The target is the Streptomyces conjugal transfer protein TraB.

Target sequence: MDNPTSLPPSAGPGSQMVHESLGASPRFLGRLHTEGPELVLADLVHTAARHLDHVHEQFTAAARNAASVLTRAAAGNTSINSLGVLQNRGTQIDILAARRDDAVDRLKETIDAYRQVTASEDAASRAYRPSAVPASAPTVTPPARVARGR

Starting binder: SRLLEELLISRAEAAPEGEIAGYRFLRAAIQAALSSPGKSPEVILEAALEAYIDELRDEIEEAEDEGDEEEAEELRRLLERYERLRERYERQ

Computed backbone of the complex, before any changes:
Amino acid sequence: MDNPTSLPPSAGPGSQMVHESLGASPRFLGRLHTEGPELVLADLVHTAARHLDHVHEQFTAAARNAASVLTRAAAGNTSINSLGVLQNRGTQIDILAARRDDAVDRLKETIDAYRQVTASEDAASRAYRPSAVPASAPTVTPPARVARGR
Amino acid sequence: SRLLEELLISRAEAAPEGEIAGYRFLRAAIQAALSSPGKSPEVILEAALEAYIDELRDEIEEAEDEGDEEEAEELRRLLERYERLRERYERQ
Repeated sequence: MDNPTSLPPSAGPGSQMVHESLGASPRFLGRLHTEGPELVLADLVHTAARHLDHVHEQFTAAARNAASVLTRAAAGNTSINSLGVLQNRGTQIDILAARRDDAVDRLKETIDAYRQVTASEDAASRAYRPSAVPASAPTVTPPARVARGR
Repeated sequence: SRLLEELLISRAEAAPEGEIAGYRFLRAAIQAALSSPGKSPEVILEAALEAYIDELRDEIEEAEDEGDEEEAEELRRLLERYERLRERYERQ
């Protein structure tokens, strides 16, 4: 079983983001909680991190494939088939880059939600010192994202 | 072929933004090759470098306008690396 604070040597970007933000691997987060919104959010973070890692692998493989095609074309073995393949690789990379950006954004949002919920729990569970953080009234704020596009 | 190795390998750290930047250069090279079929590898590389350097300059300007000095500084360091690469091969 993984150490709560350790990150595997070959962790993908989703696992890295979770570790940097929360100090634990995505798989371990679900083990910190037994029920409630903390557990639900931990599972959502884990799922979003796995999705980002998966899309990143697809993106990396597509980029390596395109680099290989470009290398062959640049070596003077250009044919009509080579240009058509290169065009398809460029389109594939564009699509996967957009999916990766979306996956990063989703993971950031789920991490933020998890931090907010567990920060309240941490303060309560570690209060040998009086935690003076009052529970705020539930607040519904308009989403502040106009430039979050791609 | 050293130039081609630069096209194949991202110099980016393991951070997500760094890896994207390396693949953006590959994407610029693909676009240059598609826009100028039959051109030599050196011409394609020069066009890709120019396009990517222009993109970085635009992104730096946007980061400065938004006050994101950390992003602007990272982009300036990246721009400097690619400007040196361009100088190395511009006079081919």

All structures and binding outcomes here are computed predictions, not measurements.

The L4Y+P16L candidate is predicted to bind worse than the incumbent, the best design so far and for now the starting binder. Binder L4, in helix 1, only grazes target T71, and binder P16, in helix 2, has no steady contact. The candidate cannot be placed reliably on the target, and these sparse contacts do not explain why.

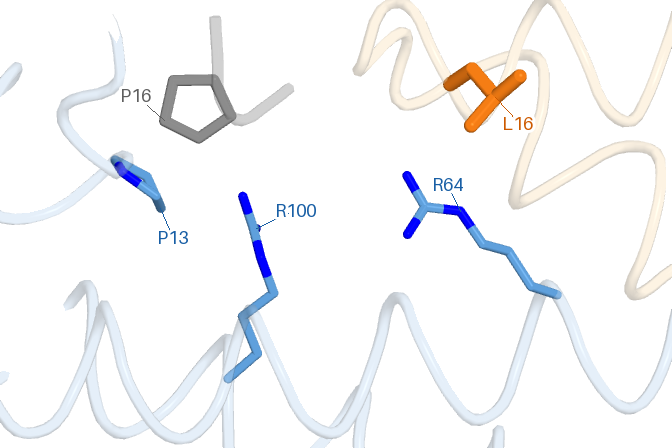
P16L near target P13, R64 and R100, overlaid on the incumbent's pose, with the old side chain gray, the new one orange and target residues blue. Here and below, any dashes link polar atoms that lie close in one sampled model; a bond that most other predictions lack is treated as absent in the text.

A single mutation is made to the binder, P16E, and predicted binding declines. Again no dependable pose emerges. Since the proline has no steady contact to lose, its rigidity may be helping to shape helix 2 in this design.

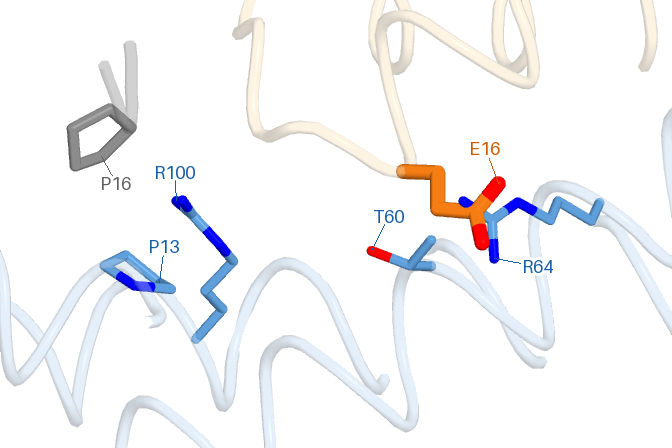
P16E overlaid on the incumbent's pose, near target P13, T60, R64 and R100.

E19H+I30V+P41Y: a much worse binder in the model, with an uncertain pose. In the incumbent, E19 hydrogen-bonds to target H56, I30 rests against target L86 and G90, and P41 in helix 3 meets target A74. All of these contacts are disturbed together, so no single mutation can be blamed.

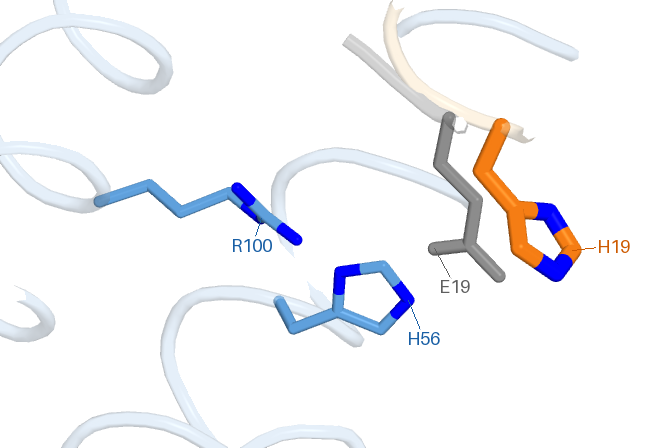
E19H overlaid on the incumbent's pose, near target H56 and R100.

The next candidate, R2S+A12I+K39E, is predicted to enhance binding. None of the original loop residues has a steady contact. Now the binder's I12 lies against target T60 and A63, while S2 brushes target T71 and E39 brushes target A74. Binder I9 and E13 also engage target R64, the latter by a salt bridge, and Y23 gains contact with target D94, though I30 loses target G90. The larger hydrophobic side chain at 12 is a plausible contributor, but it is not tested alone. All three mutations enter the incumbent.

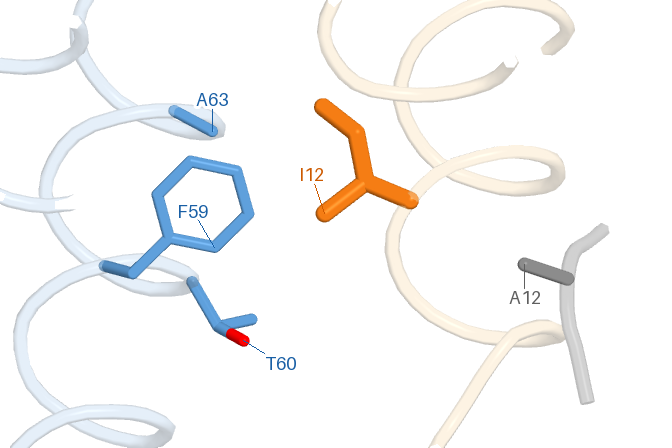
A12I near target F59, T60 and A63, with the old binder overlaid on the new pose.

With E39M in place, the binder is expected to hold the target about as before. Methionine, like glutamate, only skims target A74, which suggests that charge matters little at this peripheral loop position. The incumbent keeps E39.

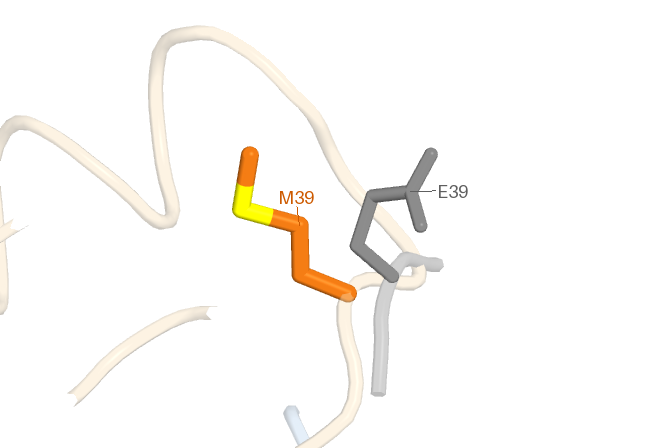
E39M, with no target residue close enough to be drawn.

The modeled grip of the P16E+E19F candidate tightens. Binder E19 has no steady contact in the incumbent, whereas F19 settles against target F59, A97 and R100, a setting that suits an aromatic ring. Position 16 gives up a backbone hydrogen bond to target R100, and binder I30 gains target L70. The ring may account for the gain, but P16E's earlier decline comes from a different background, so the effects cannot be separated. Both mutations are carried forward.

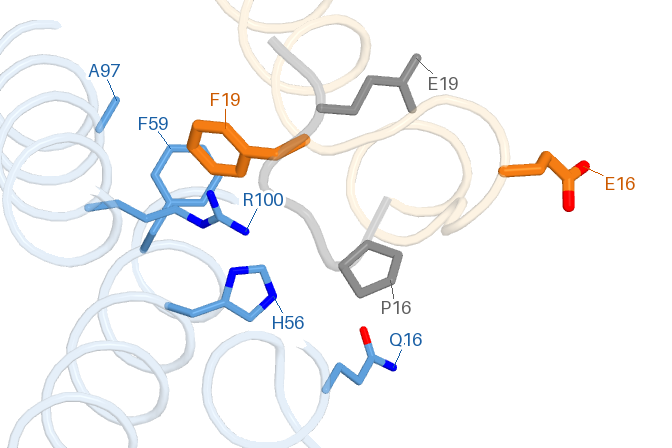
E19F and P16E near target Q16, H56, F59, A97 and R100.

The I30F+L34A candidate is predicted to bind far worse than the incumbent. In helix 2, F30 keeps the isoleucine's contacts with target L70 and L86 and adds A66 and R89. A34, however, loses the leucine's hold on target L83, L86 and Q87. Binder R27 also slips off target G90 and I93, and binder L4 off target L70. The ring may pry the helix away, the alanine may leave a gap, or both.

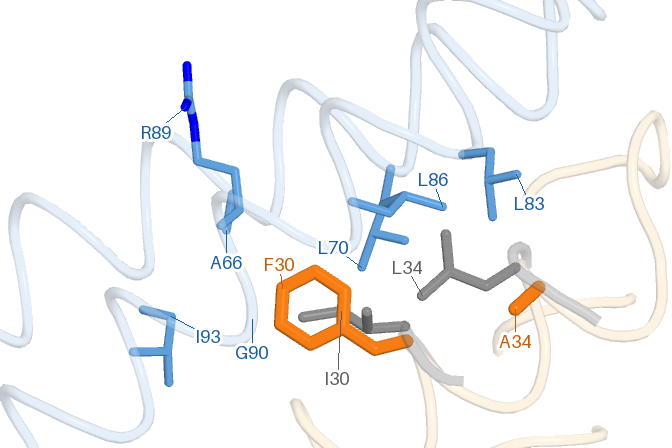
I30F and L34A near target A66, L70, L83, L86, R89, G90 and I93.

The binder receives S2R+I12V+Y23F, and predicted binding falls sharply, leaving no trustworthy pose. In the incumbent, S2 grazes target T71 and I12 touches target A63. Binder Y23 nestles among target F59, I93, D94 and A97 and hydrogen-bonds to D94. Phenylalanine lacks the hydroxyl for that bond, a possible cause, though the shorter valine or the restored arginine could also contribute.

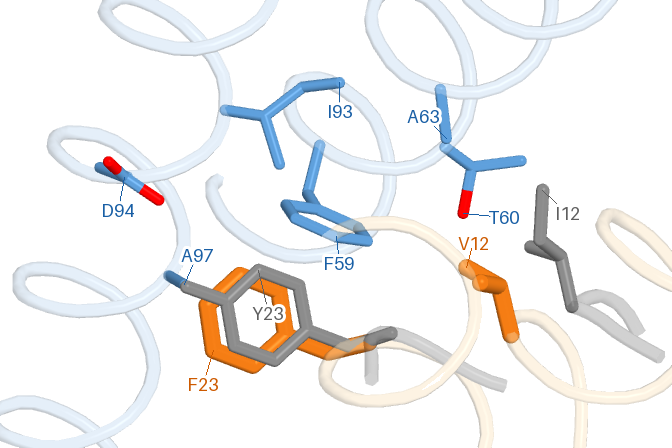
Y23F and I12V near target F59, T60, A63, I93, D94 and A97.

R27H: a far weaker binder by prediction, with no settled placement. From helix 2, the binder's R27 lies along target G90 and I93 and forms a salt bridge with D94. Histidine is shorter and mostly neutral, so it probably replaces neither the reach nor the charge.

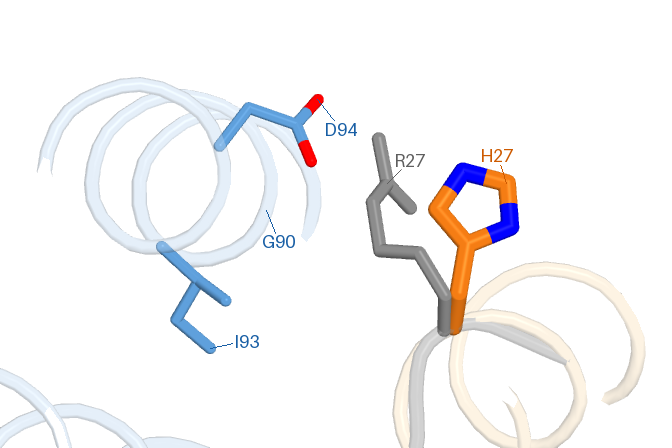
R27H near target G90, I93 and D94.

Modeling R27E+E39M suggests severely impaired binding, and the pose is unresolved. Glutamate at 27 removes the salt bridge and would put a negative charge beside target D94. E39M makes little difference alone in an earlier incumbent, so the arginine's loss is the likelier cause.

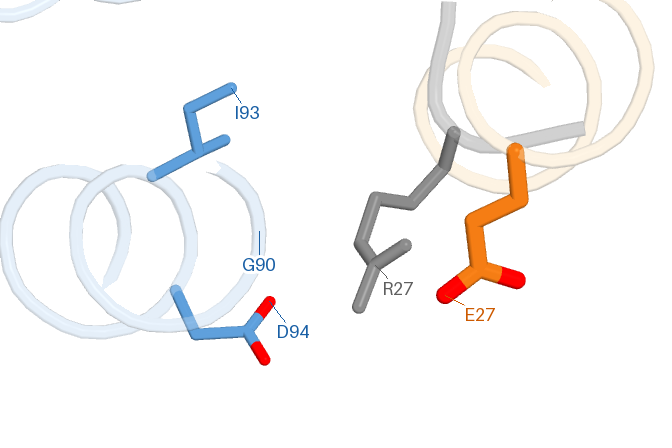
R27E near target G90, I93 and D94.

Carrying E5N+R27Q+P41Y, the binder is expected to bind much more loosely, and it finds no reliable pose. The incumbent's E5, in helix 1, lies against target A67, S68 and T71, and its P41 against target A74. Neutral glutamine at 27 cannot form the salt bridge to target D94. That fits the other replacements of R27, although the accompanying mutations may add to the loss.

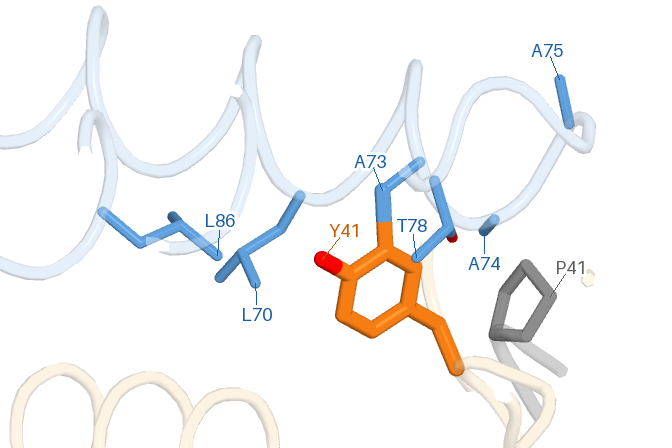
P41Y near target L70, A73, A74, A75, T78 and L86.

The predicted grip of the I30Y candidate loosens greatly, and its placement is uncertain. Binder I30 sits against target L70 and L86, a hydrophobic spot where a bulky ring with a polar tip probably fits poorly. Valine and phenylalanine here also appear in losing candidates, though only tyrosine is tested alone.

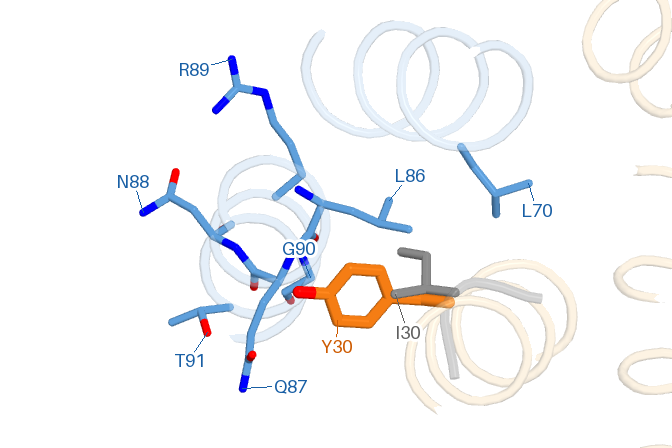
I30Y overlaid on the incumbent's pose, near target L70, L86, Q87, N88, R89, G90 and T91.

The Y23T+S40P candidate looks far worse than the incumbent in the model, which cannot position it with confidence. Threonine has a hydroxyl but is probably too short to reach target D94 or cover F59, I93 and A97 as the tyrosine does. Binder S40 only brushes target A74, yet proline could reshape its loop, so the cause remains open.

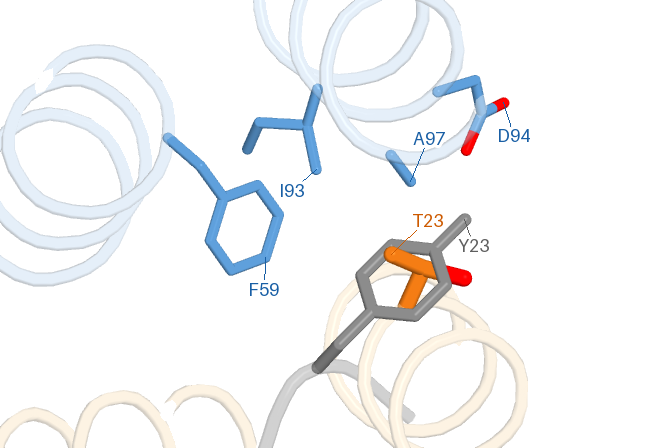
Y23T near target F59, I93, D94 and A97.

The mutation A33I is introduced, and predicted binding drops steeply. Binder A33, in helix 2, lightly touches target L70, L83 and L86. Isoleucine presses more fully on L70 and L86, and binder I12 gains target F59. However, binder L4 loses target L70, L34 loses target L86, and P37 loses target L83. The added bulk seems to act as a wedge, displacing neighboring contacts.

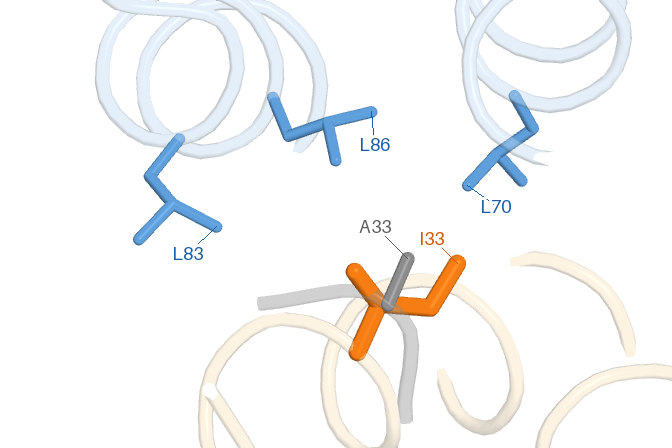
A33I near target L70, L83 and L86.

R11Q: a much better binder by prediction. Neither arginine nor glutamine at this helix 1 position has a steady target contact. Elsewhere, binder S2 gains a hydrogen bond to target T71, and binder I9 gains target A63 and A67. Binder L8 loses target A67, I12 loses target A63, and E13 loses its salt bridge to target R64. Helix 1 appears to reseat, but the contacts do not explain so large a gain. Q11 joins the incumbent.

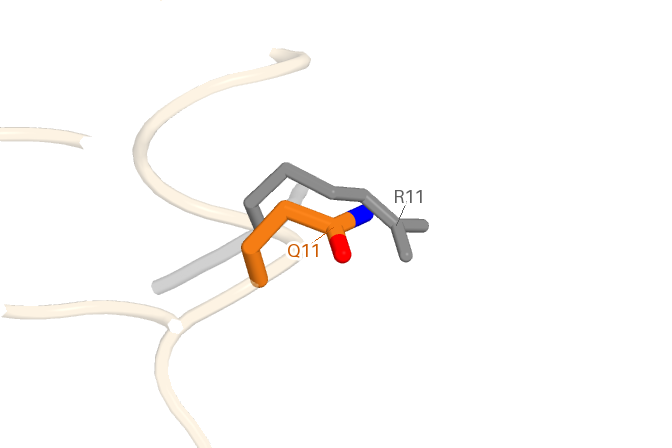
R11Q, with no target residue close enough to be drawn.

When R27S+I30F is modeled, it appears to impair binding heavily, and no convincing pose remains. Serine lacks the arginine's charge for target D94 and its length for G90 and I93, while phenylalanine may crowd target L70 and L86. Either could be responsible, and the incumbent stands.

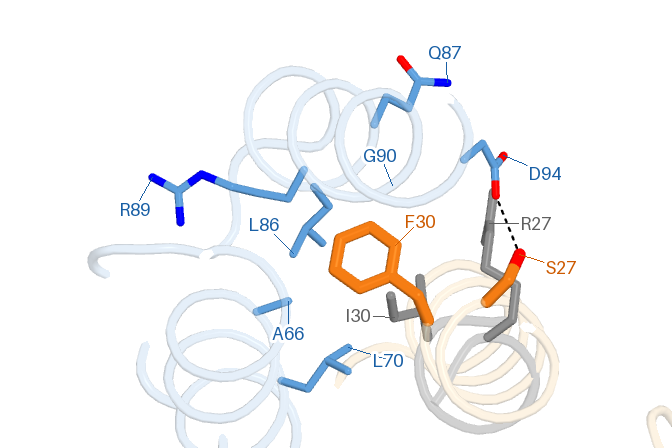
I30F and R27S near target A66, L70, L86, Q87, R89, G90 and D94.

The best design overall carries R2S+R11Q+A12I+P16E+E19F+K39E. It is predicted to bind far better than the starting binder, with a confidently modeled interface.

Final binder: SSLLEELLISQIEAAEEGFIAGYRFLRAAIQAALSSPGESPEVILEAALEAYIDELRDEIEEAEDEGDEEEAEELRRLLERYERLRERYERQ

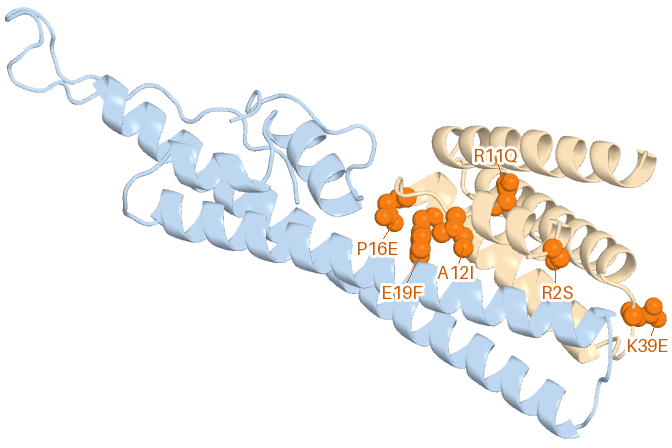
The whole final complex, with the target pale blue, the binder pale orange and side chains that differ from the start as orange spheres.

Against this target, the predictions favor a binder whose helix 2 combines close hydrophobic fit with polar bonds to target D94. They favor a long, positive arginine at binder position 27 for the salt bridge, and tyrosine at 23 for its ring and hydrogen bond. Binder F19 and I12 cover target F59, and L26 meets target A63 and I93. The target's L70, L83 and L86 suit aliphatic residues at binder positions 30 and 34, with a small alanine at 33. Of these preferences, R27, I30 and A33 are supported by single mutations, while the others rest on combined mutations or modeled contacts.

At the edges of the final model, binder S2 hydrogen-bonds to target T71, I9 lies against target A63, R64 and A67, and E16 now forms a salt bridge with target R100. Glutamine is favored over arginine at binder position 11 despite making no steady contact, and position 39 tolerates glutamate or methionine. The predictions argue against removing or reversing the charge at 27, replacing the tyrosine at 23, and adding bulk at 30 or 33, even where the larger side chain makes new contacts.